Student: The target is the protein with UniProt accession Q9XHZ8.

Target sequence: MGDTKVETISRLAQWRIENFGPCSFKKSDPFKVGIWNWHLSIERNRYLSVRLFPELSRVSKEQPPVAKFVLRVSNVGPNRRFYISPVYEKLLRTTDDCVWHVDSSFHGRFTIDVEFLDLKICPVNGGEASPVWPTDATMQSISTQTTLKCLSRMLEESILTDVIIHTADGTLSAHKAILSASSTVFKSMFHHDLMEKESSTIHIDDMSRESCMALLSYLYGNITQEEFWKHRLALLGAANKYDITDLKAACEESLMEDINSSNVLERLQEAWLYQLEKLKKGCLMYLFDFGKIYDVREEISSFFRQADRELMLEMFQEVLSVWKPV

Starting nanobody, numbered sequentially along the chain: EVQLLESGGGEVQPGGSLRLSCAASGFTFSSYVISWYRQAPGKQREWVSVINNSGEWVYAASVQGRFTISRDNAKNTLYLQMSSLRAEDTAVYYCAAISWSGGYDYDYWGQGTLVTVKP

This is the structural model for those sequences.
């Protein structure tokens, strides 16, 4: 295979460059993605300049591409280096519409990848751009979307529910199969009941109706970001109690992202309660950033009076670790 | 080999107490959700209580307030403290370790221990 040919698979194009030495310029053979033939080119000045452009033709003039894509350059060898462009979203008419400057020198053997994230045909007469690939058009994606719609309807419309959940301030209906498939605790609770025709009743007295609905929305695959954010602490407690490991981890990661002076002590207590090592370390790192522990100075006395003695010891040990001169 | 061995069953008068034990071996006890079930004569096996690996628990409504489940992960032992026993609590009591992970292996069951509450 010559070193001007670009290999393509679906939305990915790769140009393997075998020998880029004293040359200042190389252009690939055309490769087809969508309705256009494309070229990649490289130019060496003080740095490597990578261009992506459609081959000049009646098609590219009358129906230019609007592309969302990422470029990558990597060398071949034991100490592989990778450079990745920003995600570009551009109308590509000429060789100058996409120029990526790689702040490094490449020579010899390396590869250039283009990954097309989205590709649209933009008619010059002002019509709507039409996608080359429908979003979520794979059979797997269609199947997943259909399943999520079914699960959402089952929950929202209470289709053939077989368990009633009594919460602290209301009731909800759900499906034993969904609960049992997602939680070994619920599986245990319903082990022989899955074969019964009559509805069962369970009590989740430590959750409000709204927070329990958030839990169900998660289990049925349709929790919104807003709903998750609002109920993160309740969901953390439920995930621990019902052994829903992925939800517990997701709650931990989310709670780490917005640690601030108003919530750090509360989150440290939760991390201790549920043995969340990442969240605990995140809270401690926040507190020991200079100036931050001063922001909670009025709350810290009350926190220490209520905190587990072992947590306080661990906090002190972390202070000593942070204070190490090197 | 996996083994779950129940003990502590026997005869008791109404209102009495018993403590059941379940000794586990042959698997990583601390990583399993562990449960008590019971089967009265002529009835299907029913769930009694479950405890997760952090010590949180759930009870069936019929035993809430009378039974207490606990686990000692250092001794690989599950317990069921039963109090205020009634005639309807007469059953063979089983412990079970249940997991979905790694191939649906949820059939670790003990042989059972008989609890009889005499009228």
């Amino acid at each position: 295979m010559g070193d001007t040919k670009v290999e393509t698979i679906s939305r990915l194009a790769q140009w393997r460059i075998e020998n880029f030495g004293p040359c200042s310029f190389k252009k690939s053979d055309p490769f087809k993605v969508g309705i256009w033939n494309w070229h990649l080119s490289i130019e060496r000045n003080r740095y490597l300049s990578v261009r992506l452009f459609p081959e000049l033709s009646r098609v590219s003039k009358e129906q230019p591409p609007v592309a969302k894509f990422v470029l990558r350059v990597s060398n071949v060898g034991p100490n592989r280096r990778f450079y990745i462009s920003p995600v570009y979203e551009k109308l590509l008419r000429t060789t100058d519409d996409c120029v990526w400057h790689v702040d490094s020198s490449f020579h010899g053997r390396f590869t250039i990848d283009v990954e097309f994230l989205d590709l649209k045909i933009c008619p010059v007469n002002g019509g709507e751009a039409s996608p080359v690939w429908p979003t979520d058009a794979t059979m797997q994606s269609i199947s997943t979307q259909t399943t999520l719609k079914c699960l959402s309807r089952m929950l929202e419309e209470s289709i053939l529910t077989d368990v009633i959940i009594h919460t602290a301030d209301g009731t909800l209906s759900a499906h034993k199969a969904i609960l049992s498939a997602s939680s070994t605790v619920f599986k245990s609770m319903f082990h022989h009941d899955l074969m019964e025709k009559e509805s069962s009743t369970i009590h989740i007295d430590d959750m409000s109706r709204e927070s329990c609905m958030a839990l169900l929305s998660y289990l049925y695959g349709n929790i919104t970001q807003e709903e998750f954010w609002k109920h993160r602490l309740a969901l953390l407690g439920a995930a621990n109690k019902y052994d829903i490991t992925d939800l517990k981890a997701a709650c931990e990661e989310s709670l780490m992202e917005d640690i601030n002076s108003s919530n750090v002590l509360e989150r440290l207590q939760e991390a201790w309660l549920y043995q969340l090592e990442k969240l605990k370390k995140g809270c401690l790192m926040y507190l020991f950033d200079f100036g931050k522990i001063y922001d909670v100075r009025e709350e810290i006395s009350s926190f220490f009076r209520q905190a587990d003695r072992e947590l306080m010891l661990e906090m002190f040990q972390e202070v000593l670790s942070v204070w190490k001169p090197v | 080999e996996v083994q779950l061995l129940e003990s502590g069953g026997g005869e008791v008068q109404p209102g009495g107490s018993l403590r059941l034990s379940c000794a586990a071996s042959g698997f990583t006890f601390s990583s399993y959700v562990i449960s008590w079930y019971r089967q009265a004569p002529g009835k299907q096996r029913e769930w009694v209580s479950v405890i997760n690996n952090s010590g949180e628990w759930v009870y069936a409504a019929s035993v809430q307030g009378r039974f207490t489940i606990s686990r000692d992960n250092a001794k690989n032992t599950l317990y069921l403290q039963m109090s205020s026993l009634r005639a309807e609590d007469t059953a063979v009591y089983y412990c079970a370790a249940i997991s979905w992970s790694g191939g649906y292996d949820y059939d670790y069951w003990g042989q059972g221990t008989l609890v009889t509450v005499k009228p």

All structures and binding effects here are computed, and none has been checked by experiment.

What happens with asparagine in place of the binder's Tyr106?

Tutor: This CDR3 tyrosine only grazes target Lys187. The swap is predicted to be tolerated, without gain, so the parent sequence stays. Asn106 holds no lasting contact, suggesting that the ring contributes little.

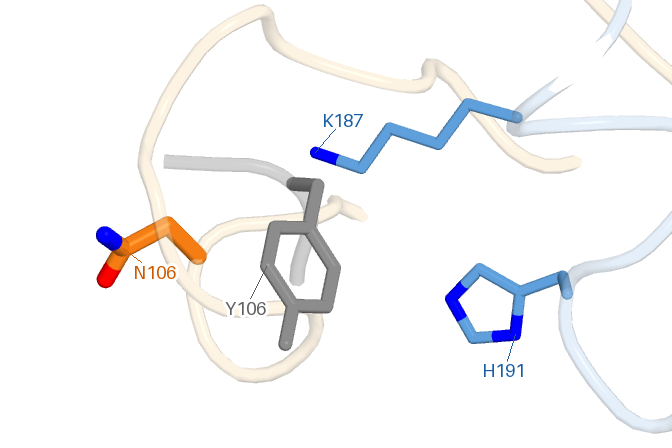
Asparagine in place of Tyr106 near target Lys187 and His191, with the old side chain gray, the new one orange and target residues blue. Throughout, dashed lines are the polar contacts of just the one model drawn; only those that persist from model to model count as bonds in the text.

Student: And asparagine in place of Ser54?

Tutor: Ser54, in CDR2, hydrogen-bonds to target Asn240. The calculation disfavors this variant. It yields no reliable pose, so a poor fit of the longer amide is only a guess.

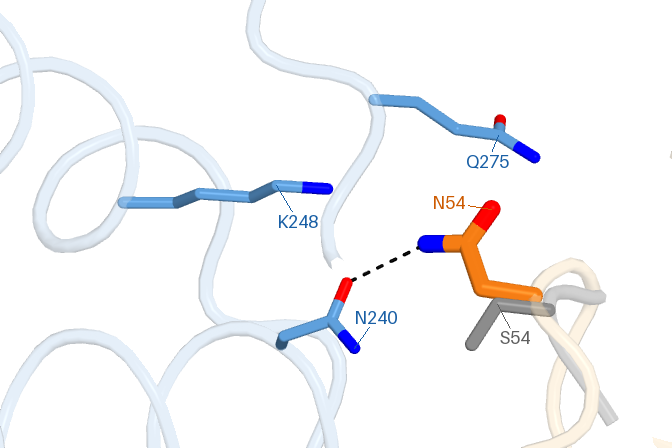
Asparagine in place of Ser54, with target Asn240, Lys248 and Gln275.

Student: What about leucine in place of Ile98?

Tutor: Ile98, in CDR3, rests against target Lys187 and Ser188. Predicted binding is about the same, and the swap is set aside. Leucine keeps only Ser188, but binder Tyr106 gains a hydrogen bond to the Lys187 backbone, perhaps compensating.

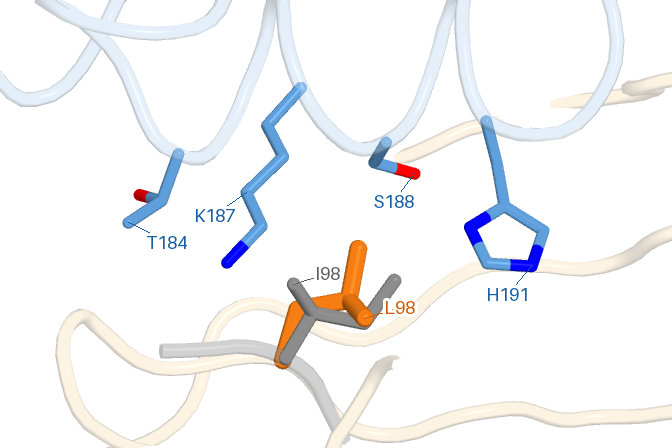
Leucine in place of Ile98, with target Thr184, Lys187, Ser188 and His191.

Student: Threonine in place of Ser54?

Tutor: The serine's hydrogen bond to target Asn240 is again at stake. This swap is predicted to strengthen binding and enters the parent sequence. Threonine keeps the bond and also meets target Gln275. Unlike asparagine, it preserves the hydroxyl, while its methyl group probably adds packing.

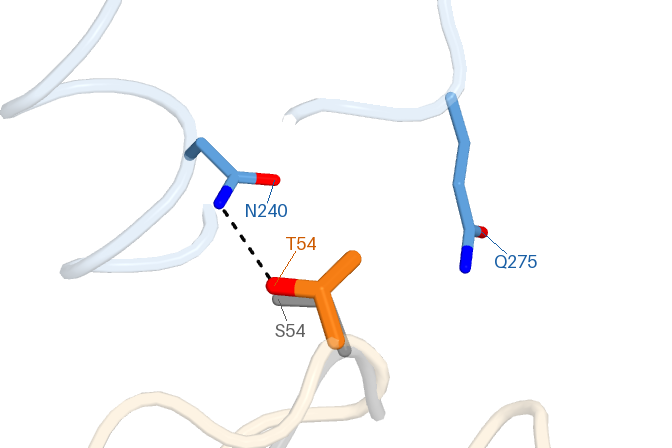
Threonine in place of Ser54, with target Asn240 and Gln275.

Student: How does serine in place of Asp107 fare?

Tutor: Asp107, in CDR3, hydrogen-bonds to target His191. The variant is computed to be neutral and is not kept. Serine merely brushes the histidine, so that bond appears dispensable.

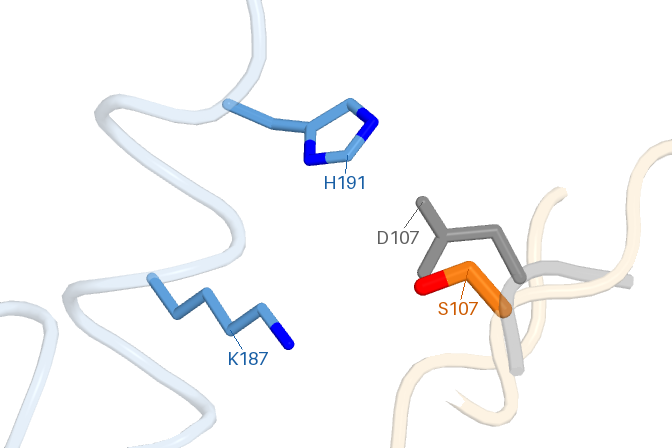
Serine in place of Asp107, with target Lys187 and His191.

Student: Asparagine in place of Ser99?

Tutor: This CDR3 serine makes faint contact with target Thr184. The swap is predicted to be tolerated, leaving the parent sequence unchanged. The Asn99 backbone hydrogen-bonds to target Lys187, which also gains a salt bridge with binder Asp107. The contacts do not explain why no benefit follows.

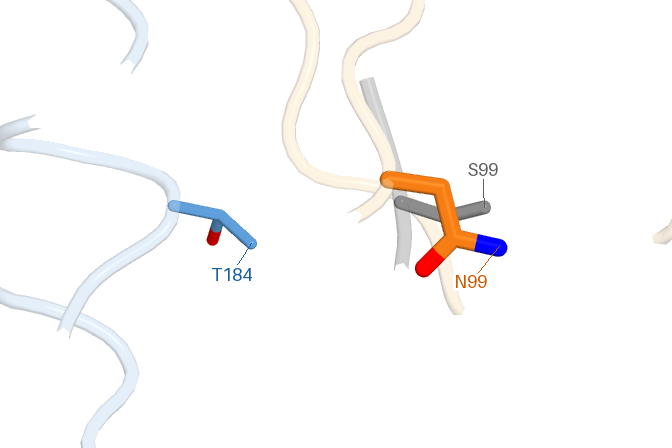
Asparagine in place of Ser99, with target Thr184.

Student: And glycine in place of Ser99?

Tutor: Starting from the same light touch on target Thr184, this variant is strongly favored by the calculation and becomes the parent sequence. Glycine only skims target Thr184 and Lys187, and binder Tyr37 loses a hydrogen bond to target Ser188, so contacts cannot account for the gain. Glycine may permit a loop shape that serine and asparagine adopt less easily.

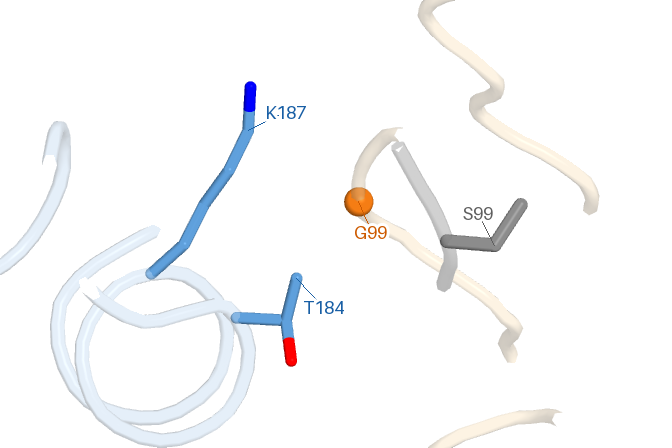
Glycine in place of Ser99, with target Thr184 and Lys187.

Student: What does lysine in place of Asn52 do?

Tutor: Asn52, in CDR2, hydrogen-bonds to the target backbone at Asn240 and Lys241. The swap is predicted to be severely damaging. Lysine keeps the Asn240 bond and forms a salt bridge with target Asp243, but loses the Lys241 bond and approaches the target's positive Lys248. Binder Val33 also loses its packing. Together, these costs probably outweigh the salt bridge.

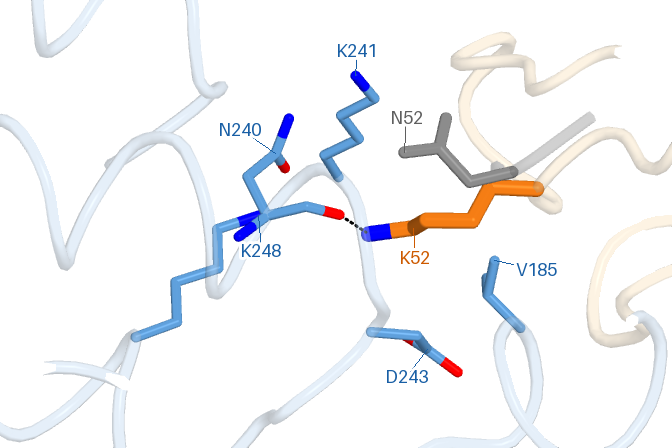
Lysine in place of Asn52, with target Asn240, Lys241, Asp243 and Lys248.

Student: Leucine in place of Val58?

Tutor: Val58, in CDR2, lies against target Met189. Leucine is predicted to weaken binding greatly. No trustworthy pose emerges, though one possibility is that the longer side chain lacks room.

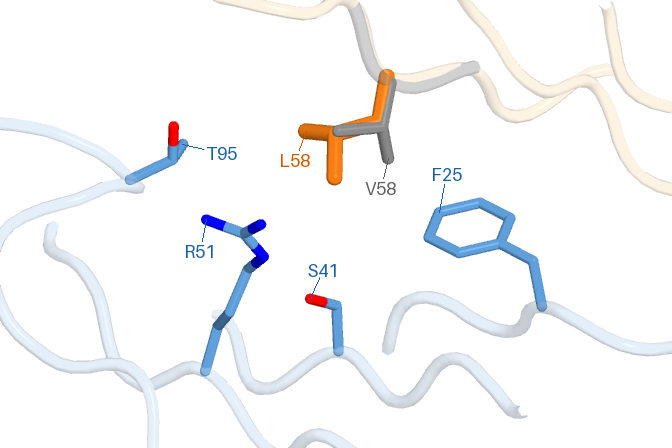
Leucine in place of Val58, with the old binder overlaid on the new pose and target Phe25, Ser41, Arg51 and Thr95 drawn.

Student: What about histidine in place of Trp100?

Tutor: This CDR3 tryptophan covers target Ala181 through Thr184, plus Lys187. The variant is slightly disfavored by the calculation. Histidine hardly reaches target Thr184 and Asp243, probably because its ring is smaller. A new salt bridge between binder Asp107 and target Lys187 may soften the loss.

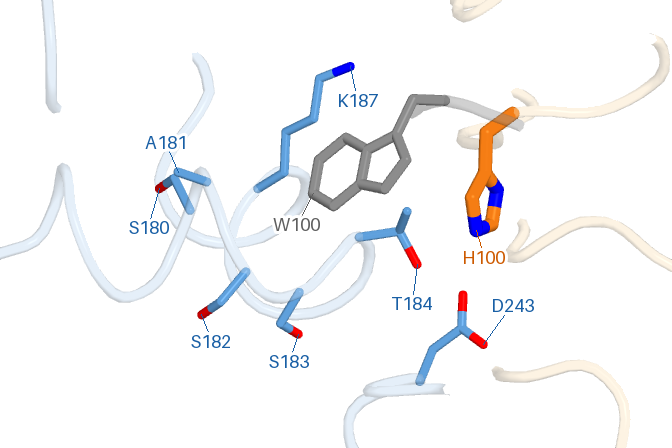
Histidine in place of Trp100, with target Ser180 through Thr184, Lys187 and Asp243.

Student: Aspartate in place of Asn52?

Tutor: The asparagine, as before, bonds to the backbone of target Asn240 and Lys241. Aspartate is predicted to be highly damaging, and its pose is uncertain. It matches asparagine in size but lacks the hydrogen-bond donor. With lysine also disfavored, the site seems to prefer a neutral amide.

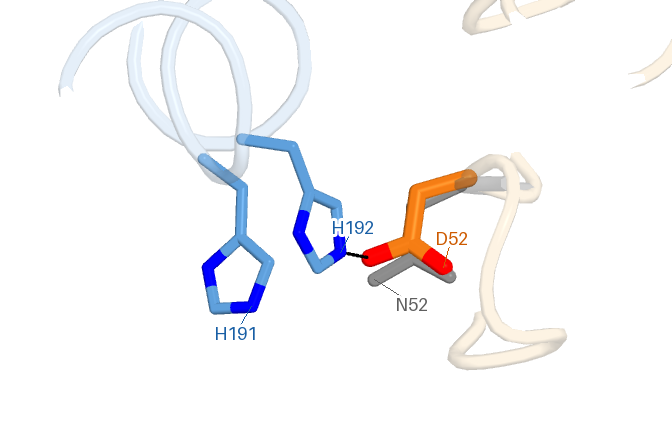
Aspartate in place of Asn52, with the old binder overlaid on the new pose and target His191 and His192 drawn.

Student: Lysine in place of Val50?

Tutor: Val50, in CDR2, sits against target Ser188. The calculation heavily disfavors this swap and cannot place the binder reliably. A long, charged side chain is plausibly hard to bury here.

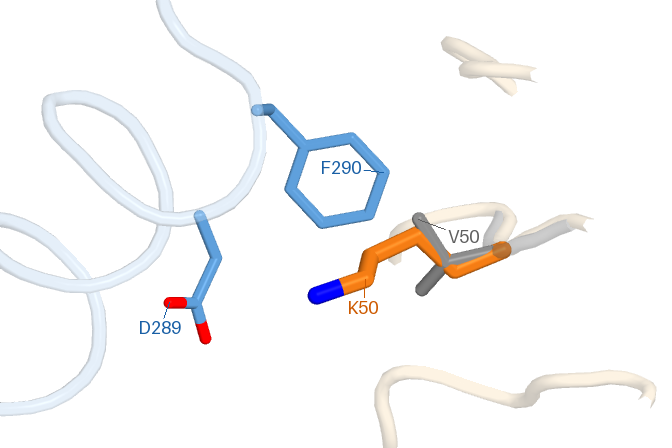
Lysine in place of Val50, with the old binder overlaid on the new pose and target Asp289 and Phe290 drawn.

Student: And threonine in place of Val50?

Tutor: This replaces the same valine beside target Ser188. It is predicted to be advantageous and joins the parent sequence. Thr50 settles against target Val185, while binder Trp109 gains contact with target His192. Threonine retains valine's compact shape, and its hydroxyl may suit the partly polar surroundings.

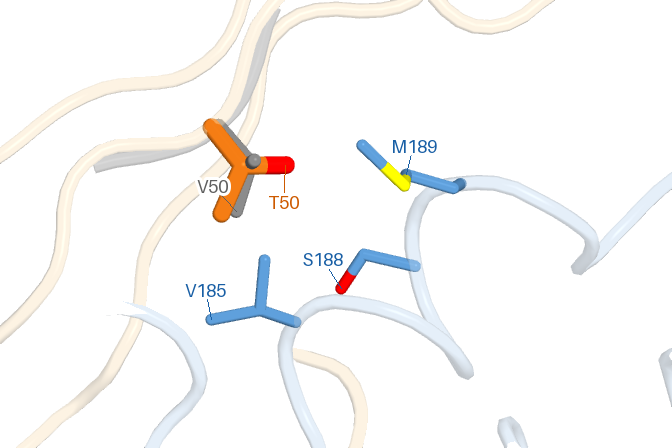
Threonine in place of Val50, with target Val185, Ser188 and Met189.

Student: How about isoleucine in place of Val33?

Tutor: Val33, in CDR1, contacts target Val185 and Asp243. The swap is predicted to weaken binding slightly, so valine stays. Isoleucine keeps both contacts, but binder Ser35 loses its hydrogen bond to target Ser188, and binder Arg45 leaves target His192. The extra bulk may nudge the interface out of alignment.

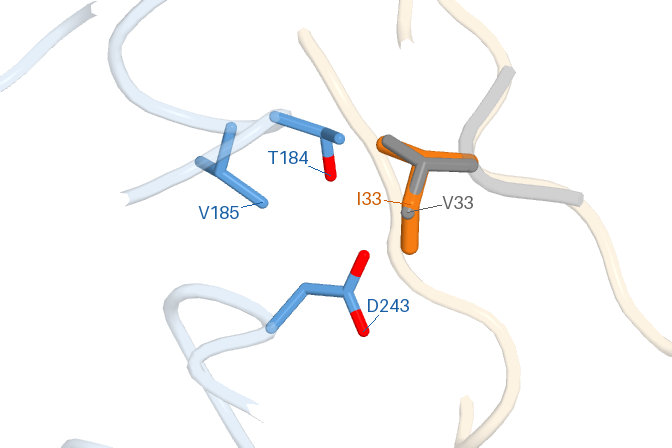
Isoleucine in place of Val33, with target Thr184, Val185 and Asp243.

Student: Which design ranks highest overall?

Tutor: The one combining Thr50, Thr54 and Gly99. It is strongly favored over the start by the calculation, and its interface is modeled with confidence.

Its sequence is: EVQLLESGGGEVQPGGSLRLSCAASGFTFSSYVISWYRQAPGKQREWVSTINNTGEWVYAASVQGRFTISRDNAKNTLYLQMSSLRAEDTAVYYCAAIGWSGGYDYDYWGQGTLVTVKP

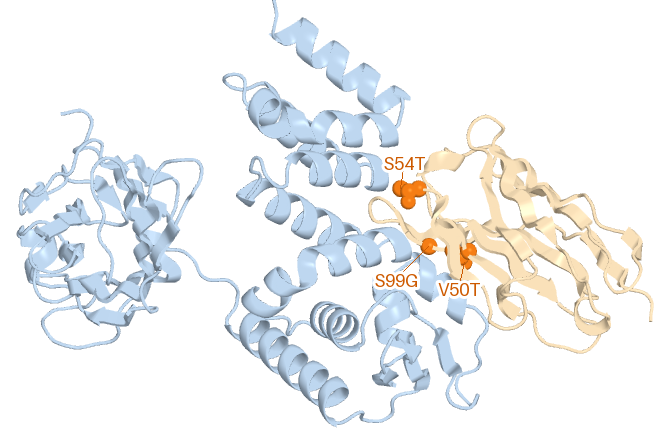
The whole final complex, with the target pale blue, the binder pale orange and the side chains that differ from the start as orange spheres.

Student: So what does this target want from a binder?

Tutor: The predictions favor a binder that covers two patches. Along target Ala181 to His192, binder Trp100, Trp47, Tyr37 and Trp109 supply aromatic packing, and Ser35 and Tyr37 add hydrogen bonds. Of these, only Trp100 is varied, and its large ring is modestly preferred. Around target Asn240 and Lys241, the predictions favor neutral hydrogen bonding from binder Asn52 and Thr54.

Elsewhere on the binder, they favor glycine at 99 and compact, branched side chains: valine at 33 and 58, and threonine at 50. Positions 98, 106 and 107 tolerate the swaps tried. The predictions argue against charge at 52, lysine at 50, asparagine at 54 and extra bulk at 58 or, more mildly, at 33.